Designing a minibinder against CheW

A strand valine whose backbone is open to hydrogen bonding marks this site on the purine-binding chemotaxis protein CheW. Around it lie leucines and other valines, bordered by several arginines and a histidine.

Target sequence: MTAPAVPNHRHWLTFQLDGQAYAAPLVQVSEVIRVGEVTPVPGAASDLLGVRHLRGRVVPVLDGRRRLGLPPRDGEDDGVRVVMLSHAAHLVGLRVDGVGELLLPGNESVAPPPPGRATREDDPVTGVLPWKGGFVALLDVRRLCRLPESGAA

Starting design, a 66-residue minibinder: MPDLIRVFLMDEDGNARQGEVDPNEDATFYLDGEDIEVPVSLLVPDPDEPKTFEANGKTYKLYLIQ

This is the structural model for those sequences.
Amino acid sequence: MTAPAVPNHRHWLTFQLDGQAYAAPLVQVSEVIRVGEVTPVPGAASDLLGVRHLRGRVVPVLDGRRRLGLPPRDGEDDGVRVVMLSHAAHLVGLRVDGVGELLLPGNESVAPPPPGRATREDDPVTGVLPWKGGFVALLDVRRLCRLPESGAA
Amino acid sequence: MPDLIRVFLMDEDGNARQGEVDPNEDATFYLDGEDIEVPVSLLVPDPDEPKTFEANGKTYKLYLIQ
């Protein structure tokens, strides 16, 4: 028994964190919005900025730099956005430095992450793709948006 | 129900949203506090290139997603 072939036509939203390009599958992106008012959650992990209200829902907002093990952002930037990601019927916002254009990989081959890239044991980066003279890191939304089980410290 | 197509609308400031639209009718999107009209002429099935257009004095990109 083999798994059925997955269609090759996928769209990815690109965004920047610390001058590096990342992408998430567009089917898991509902919208890209301004940061808005985020209410801190006492005792939450440092990469959870807090929660915000969005059309009657309370949505956790993660700091993309901290989640990916990148240096904190210095200062404010008008390009900062929240990418609203959906996974398993949950909605999670990811604060990013800026949003780029869509990536429409045609015949490009996805390469495994470079051997020297090690940020965390369960790194959300699943592959890299040549793009615009450099590379874009492809993200697994499940790993990226994972929240600790109850009682998280 | 009509055969809808999926689109992704992005403004020049980095705000964006998805939608499903009838390719035979003009569409209206609400994005960053503005109503954006997308004329039916832009809803041509060509998945390889975004459509760039102007509305409300701003530039938008419309991607047809399959």
């Amino acid at each position: 028994m083999t798994a059925p072939a997955v269609p090759n036509h996928r769209h990815w939203l690109t965004f920047q964190l610390d001058g590096q390009a990342y992408a998430a599958p567009l089917v898991q992106v509902s919208e890209v919005i301004r940061v808005g008012e985020v209410t801190p959650v006492p005792g939450a992990a440092s990469d959870l900025l807090g929660v915000r209200h969005l059309r009657g829902r309370v949505v956790p907002v993660l700091d993309g730099r901290r989640r990916l093990g990148l240096p904190p952002r210095d200062g404010e930037d008008d390009g900062v956005r929240v990418v609203m990601l959906s996974h398993a019927a949950h909605l999670v916002g990811l604060r990013v430095d800026g949003v780029g254009e869509l990536l429409l990989p045609g015949n490009e081959s996805v390469a495994p992450p470079p051997p020297g890239r090690a940020t965390r044991e369960d790194d959300p980066v699943t592959g890299v793709l040549p793009w615009k003279g450099g590379f874009v890191a492809l993200l697994d939304v499940r790993r990226l948006c994972r929240l600790p089980e109850s009682g998280a410290a | 129900m009509p055969d809808l197509i999926r689109v992704f609308l992005m403004d020049e400031d980095g705000n964006a949203r998805q939608g499903e639209v009838d390719p035979n009718e003009d569409a209206t999107f609400y994005l960053d506090g503005e109503d954006i009209e997308v004329p039916v002429s832009l809803l041509v099935p060509d998945p390889d290139e975004p459509k760039t257009f102007e509305a409300n004095g701003k530039t938008y990109k419309l991607y047809l997603i399959q």

All structures and effects on binding described here are predicted by computation; none has been measured.

At the start, the binder's second strand pairs with the target through backbone hydrogen bonding between binder Ala16 and target Val32. Binder Phe8, Tyr63 and Ile65 rest against the target's leucines, and binder Asp32 forms a salt bridge with target Arg34. Each round edits the best design so far and is compared with it.

What happens with proline in place of Arg17, in the binder's second strand, and leucine in place of Ile65, in its C-terminal tail? Predicted affinity decreases sharply, and neither edit is kept. Beforehand, Arg17 lies against target Glu31 and Ile65 against target His11 and Leu26; afterwards, the binder cannot be placed reliably. Proline lacks an amide hydrogen and restricts the backbone, so it may distort the pairing strand, but its effect cannot be separated from the leucine's.

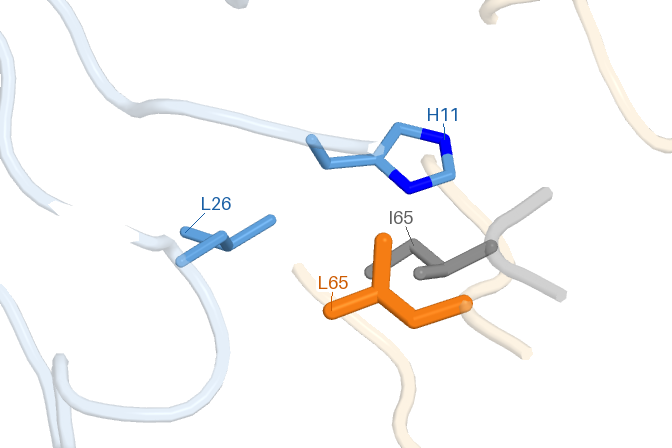
Leucine in place of binder Ile65 near target His11 and Leu26, with the old side chain gray, the new one orange and target residues blue. Only one of the repeated predictions is pictured each time, with dashes for its possible hydrogen bonds; the text counts only contacts that most of the models share.

How does the binder fare with glutamate in place of Tyr63, in its sixth strand? It is predicted to bind about as well, and tyrosine stays. The ring rests on target Leu102, while glutamate keeps that contact and also touches and hydrogen-bonds to target His11. An aromatic ring therefore seems dispensable here.

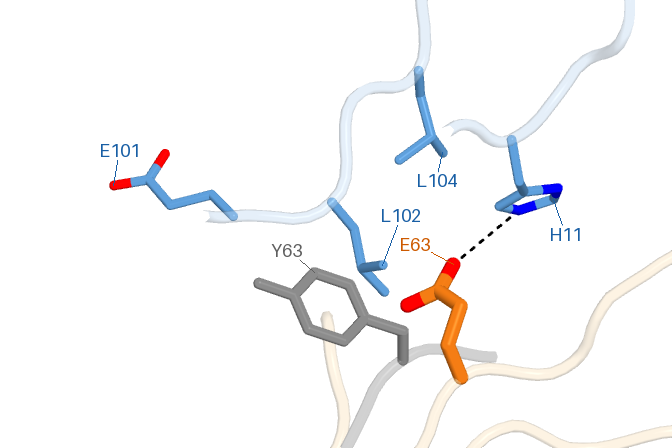
Glutamate in place of binder Tyr63, with target His11, Glu101, Leu102 and Leu104.

What follows from leucine in place of Ala16, in the binder's second strand? The modelled interface holds level, and the edit is set aside. Leucine preserves alanine's backbone pairing and packing with target Val32 and reaches target Glu31. Elsewhere, binder Arg6 gains a hydrogen bond to the backbone of target Val27 and binder Met10 meets target Leu102, but binder Gln18 loses its hydrogen bonds to the backbone of target Leu26 and Val29. These gains and losses may cancel.

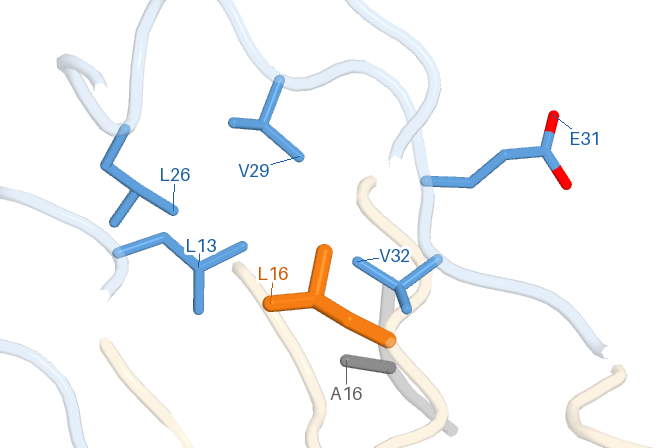
Leucine in place of binder Ala16, among target Leu13, Leu26, Val29, Glu31 and Val32.

What does tyrosine in place of Asp32, in a binder loop, do? The design is predicted to bind worse, so aspartate remains. The salt bridge with target Arg34 gives way to a hydrogen bond and packing against the same arginine. A neutral ring, even one that makes contact, appears to be a poor substitute for an opposite charge.

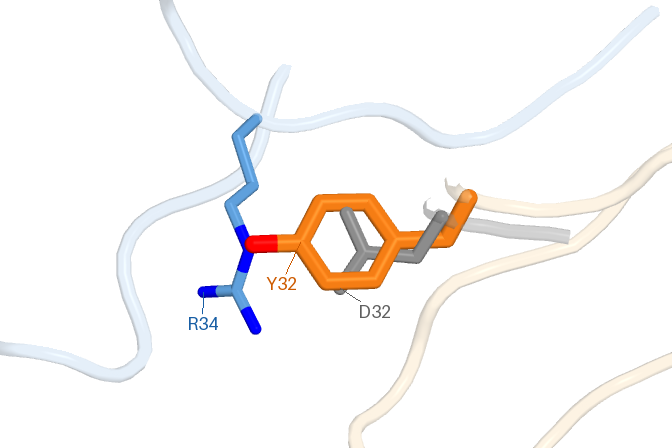
Tyrosine in place of binder Asp32, beside target Arg34.

How does valine in place of Ala16 affect the binder? Predicted affinity decreases, and the edit is dropped. Valine still pairs with and lies against target Val32, but binder Gln18 loses its hydrogen bond to the backbone of target Leu26. Since the larger leucine is tolerated, size alone is an unlikely cause. Valine branches right next to the backbone, which may shift how the strand sits.

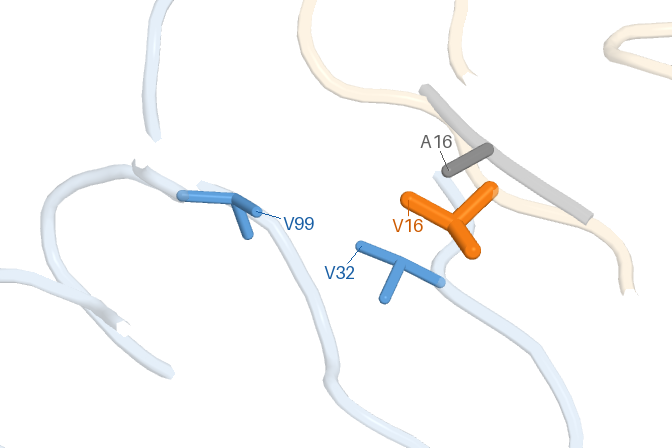
Valine in place of binder Ala16, with target Val32 and Val99.

What comes of threonine in place of Gly14, also in the binder's second strand? The modelled interface improves, and this becomes the best design so far. Glycine only grazes target Val32, Arg81 and Val99, whereas threonine settles against Val99. Its methyl group suits that nonpolar neighbour, and threonine favors a strand conformation more than glycine does, so both packing and a steadier backbone may contribute.

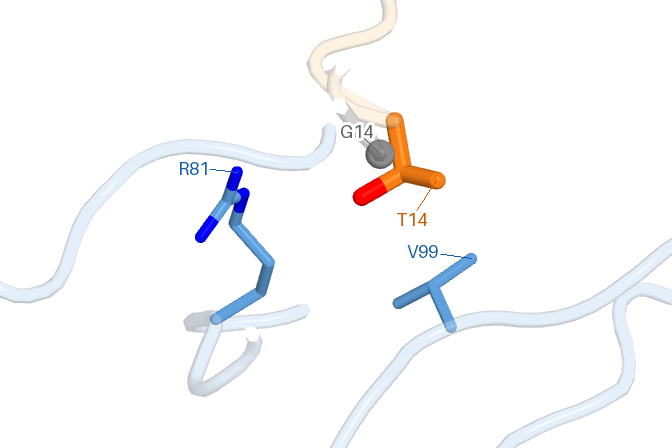
Threonine in place of binder Gly14, with target Arg81 and Val99.

What is the effect of isoleucine in place of Gln66, at the binder's C terminus? Predicted affinity is essentially unchanged, and glutamine is retained. A faint contact with target His11 is exchanged for a faint one with target Arg10. The backbone of binder Pro47 gains a hydrogen bond to target His11 while binder Ile65 loses its packing there, which suggests a rearrangement without net benefit.

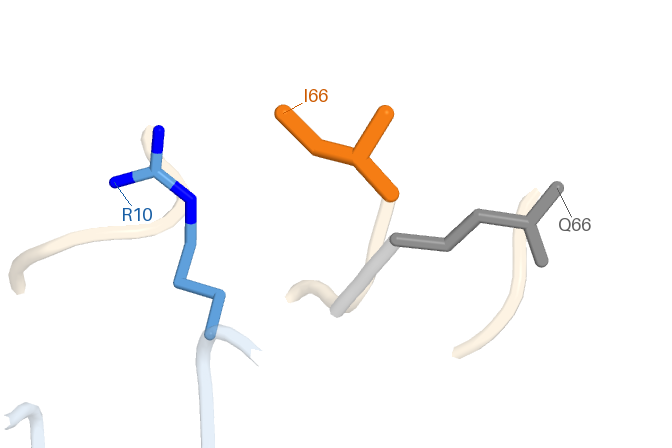
Isoleucine in place of binder Gln66, near target Arg10.

How does the binder respond to glutamine in place of Asp32? Its modelled interface deteriorates, and the edit is discarded. Glutamine is polar but uncharged, and it hardly reaches target Arg34, aspartate's salt-bridge partner. Binder Phe8 also loses contact with target Leu102. Both neutral replacements fare worse, which points to the negative charge as this position's useful feature.

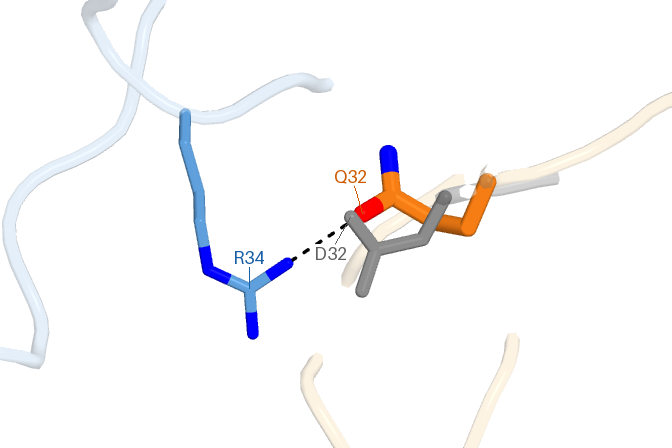
Glutamine in place of binder Asp32, beside target Arg34.

What happens with phenylalanine in place of Leu64, in the binder's sixth strand, and valine in place of Ile65, just beyond it? The design is predicted to bind better, and both edits join Thr14 in the best design so far. Position 64 only brushes target His11 with either side chain. At position 65, packing moves from target His11 and Leu26 to the wholly nonpolar Leu26 and Val27, a natural match for valine.

The surroundings change too. The backbone of binder Pro47 hydrogen-bonds to target His11, binder Asp48 forms a salt bridge with target Arg10, and binder Gln66 lies against that arginine, although binder Phe8 leaves target Leu13. The gain may come from this reseating of the tail and nearby loop, but neither edit can be credited alone.

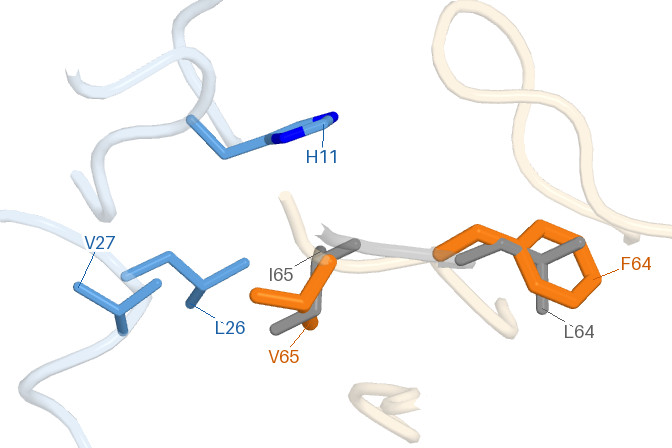
Valine in place of binder Ile65 and phenylalanine in place of binder Leu64, with target His11, Leu26 and Val27.

What does glutamate in place of Tyr30, in the binder's third strand, bring? Predicted affinity stays about the same, so the edit is not carried forward. Tyrosine has no lasting contact with the target, while glutamate forms a salt bridge with target Arg55. The attraction may only just repay the cost of drawing the charged groups away from water.

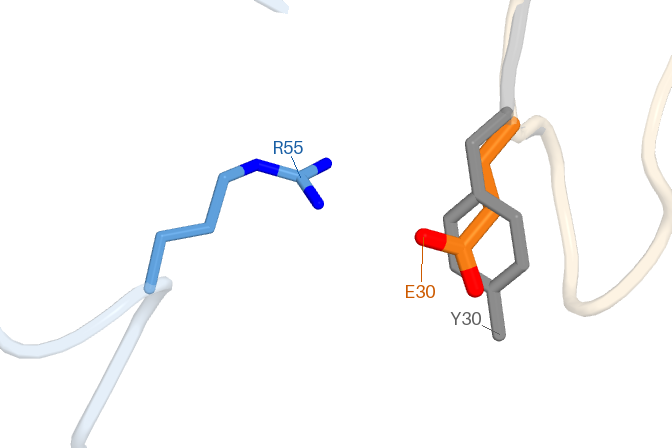
Glutamate in place of binder Tyr30, beside target Arg55.

How does the binder fare with isoleucine in place of Phe8, in its first strand, and histidine in place of Gln66? It is predicted to bind far worse, and both edits are rejected. Phenylalanine spans target Leu26, Val29 and Leu102, whereas isoleucine reaches only Leu26. Histidine keeps glutamine's contact with target Arg10 but not with target His11, and binder Gln18 loses its hydrogen bond to the backbone of target Leu26. Poorer coverage of the hydrophobic patch is a plausible cause, though the round does not isolate it.

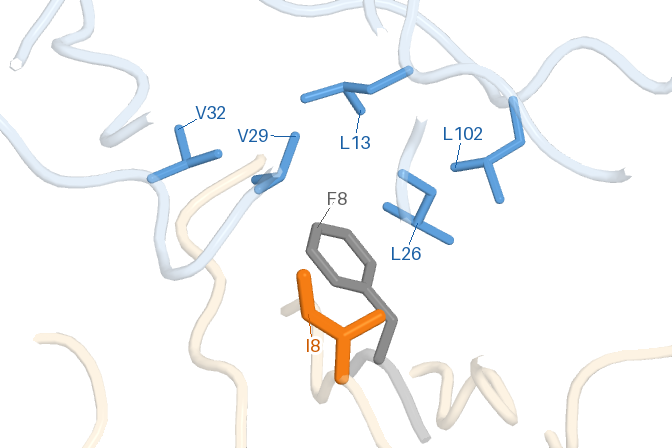
Isoleucine in place of binder Phe8, among target Leu13, Leu26, Val29, Val32 and Leu102.

What follows when the binder has glycine in place of Ala16 and asparagine in place of Gln66? The modelled interface neither improves nor deteriorates appreciably, and neither edit is adopted. Glycine gives up packing against target Val32 but maintains the backbone pairing. The shorter asparagine merely skims target Arg10, where glutamine rests on both Arg10 and His11, and binder Pro47 loses its hydrogen bond to target His11. The lost contacts seem to matter little in this combination.

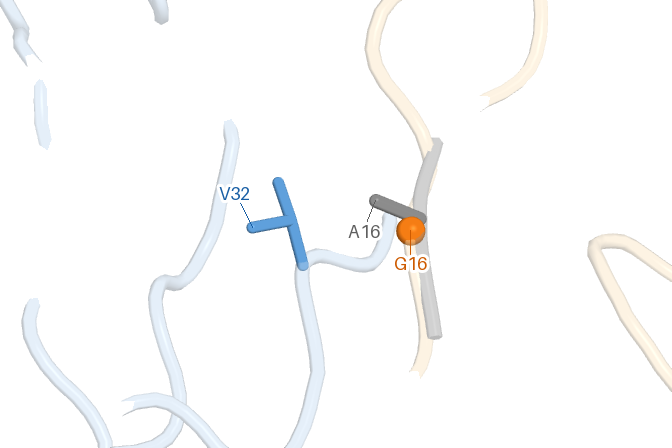
Glycine in place of binder Ala16, opposite target Val32.

What comes of leucine in place of Asn15, in the binder's second strand? Predicted binding is much as before, and asparagine stays. Its hydrogen bond to target Arg81 is traded for packing against target Ile33, Arg34 and Arg81, and the backbone of binder Phe64 gains a hydrogen bond to target His11. Arginine has a nonpolar stem as well as a charged tip, which may explain why either kind of neighbour serves.

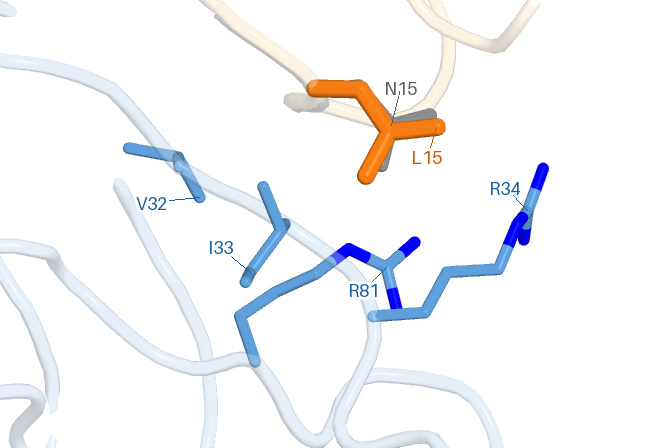
Leucine in place of binder Asn15, with target Val32, Ile33, Arg34 and Arg81.

What is the effect of glutamate in place of Asp3, in the binder's N-terminal loop, together with glycine in place of Ala16? Predicted affinity holds steady, and the best design so far stands. Neither acidic residue engages the target consistently. Glycine again retains the backbone pairing with target Val32 without alanine's packing, suggesting that the methyl group adds little.

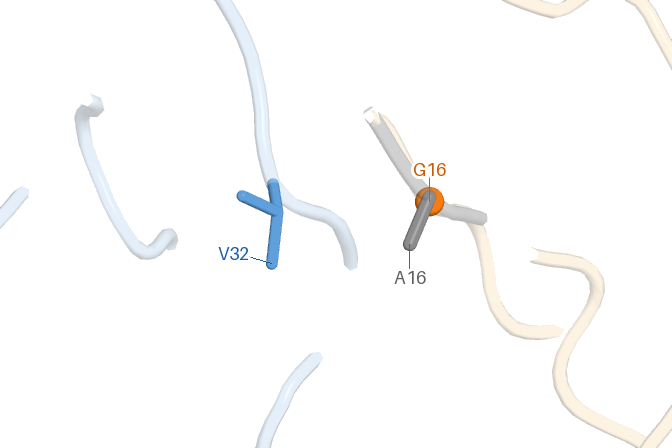
Glycine in place of binder Ala16, next to target Val32.

What happens with leucine in place of Thr14 and methionine in place of Ala16, both in the binder's pairing strand? The modelled interface deteriorates greatly, and both edits are dropped. Leucine touches target Val99 as threonine does, while methionine keeps the contacts with target Val32 and adds target Leu13. Binder Asp13 gains a salt bridge with target Arg34, and binder Gln66 leaves target Arg10. These contacts do not explain so large a decline. The enlarged side chains share one face of the strand and may crowd it, but that is an inference.

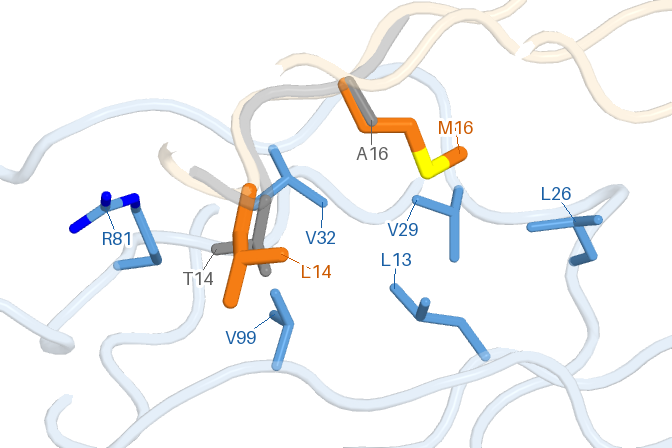
Methionine in place of binder Ala16 and leucine in place of binder Thr14, with target Leu13, Val32, Arg81 and Val99.

How does the binder respond to phenylalanine in place of Tyr63 and isoleucine in place of Gln66? Predicted affinity decreases, so neither edit is kept. The ring at position 63 still rests on target Leu102 without its hydroxyl, but isoleucine makes no stable contact where glutamine lies against target Arg10 and His11. Isoleucine, harmless earlier, may cost more now that the tail is engaged. Yet asparagine also gives up that packing with no clear penalty, so the cause remains uncertain.

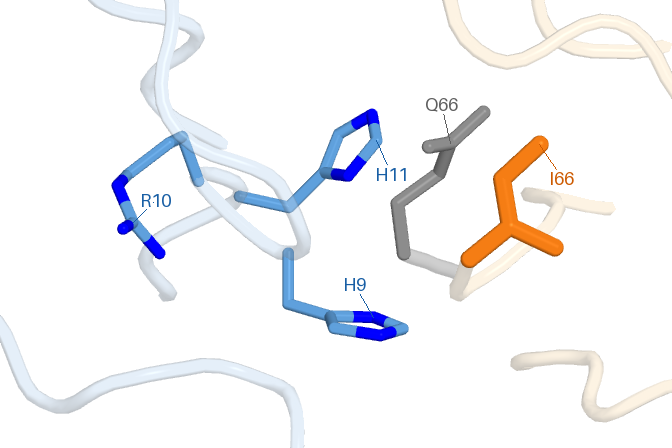
Isoleucine in place of binder Gln66, with target His9, Arg10 and His11.

What does glutamate in place of Asp3 do on its own? The binder is predicted to bind about equally well, and aspartate is retained. Neither side chain makes a persistent contact with the target, and the charge is the same, so the extra length presumably has nothing to act on.

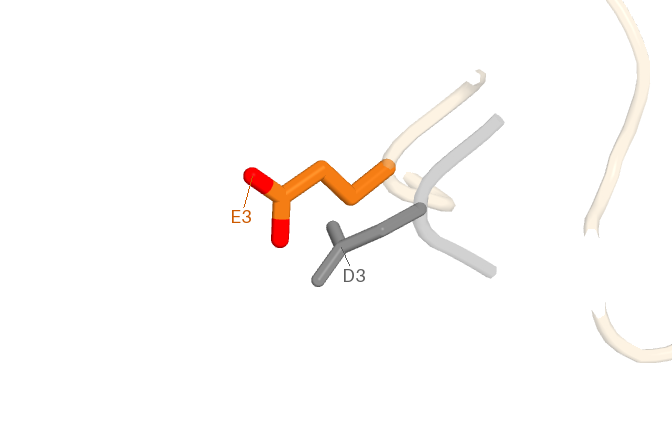
Glutamate in place of binder Asp3, with no target residue near enough to be drawn.

How does the binder fare with glycine in place of Ala16 as its only edit? Predicted affinity shows no real change, and alanine stays. Packing against target Val32 disappears while the backbone hydrogen bonding persists. With no other edit involved, this supports the view that alanine's side chain is dispensable.

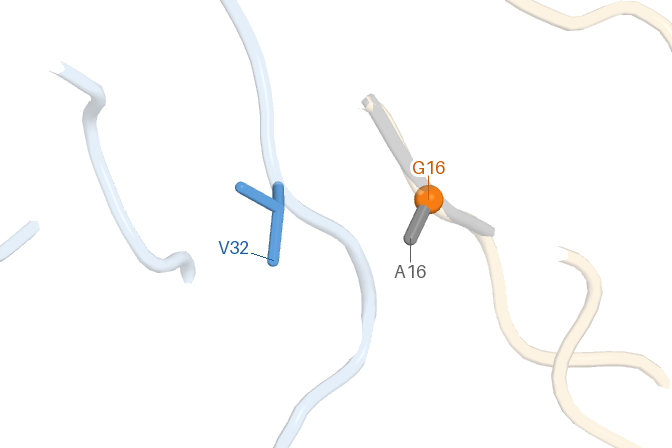
Glycine in place of binder Ala16, beside target Val32.

The best design overall carries threonine in place of Gly14, phenylalanine in place of Leu64 and valine in place of Ile65. It is predicted to bind far better than the starting design, and its interface is modelled with confidence.

Final sequence: MPDLIRVFLMDEDTNARQGEVDPNEDATFYLDGEDIEVPVSLLVPDPDEPKTFEANGKTYKLYFVQ

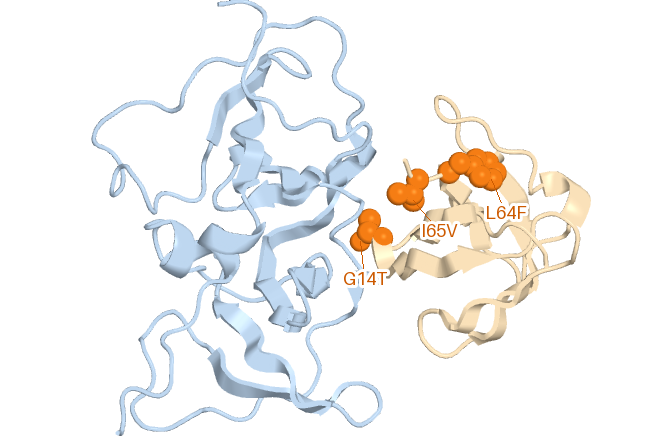
The whole final complex, with the target pale blue, the binder pale orange and the side chains that differ from the start as orange spheres.

The predictions favor a binder that lays a strand along the target's own, with binder positions 16 and 18 pairing through the backbone with target Val32 and Ser30. Binder Gln18 also offers its side chain to the backbone of target Leu26 and Val29. On this binder strand, position 14 does better with threonine against target Val99 than with glycine, position 15 accepts asparagine or leucine beside target Arg81, and position 16 accepts alanine, glycine or leucine.

Over the hydrophobic patch, the favored design places binder Phe8 across target Leu26, Val29 and Leu102, and binder Val65, accompanied by Phe64, against target Leu26 and Val27. Binder position 63 reaches target Leu102 as either tyrosine or glutamate. At the rim, the predictions favor a negative charge at binder position 32 facing target Arg34. Binder Asp48 likewise pairs with target Arg10, though an added salt bridge to target Arg55 brings no computed gain.

The binder edits to avoid, by these predictions, are neutral replacements for Asp32 and valine at position 16. Phenylalanine at 63 with isoleucine at 66 is also unfavorable. The largest predicted losses come from proline at 17 with leucine at 65, isoleucine at 8 with histidine at 66, and leucine at 14 with methionine at 16, which suggests keeping the pairing strand regular and uncrowded and the hydrophobic patch well covered.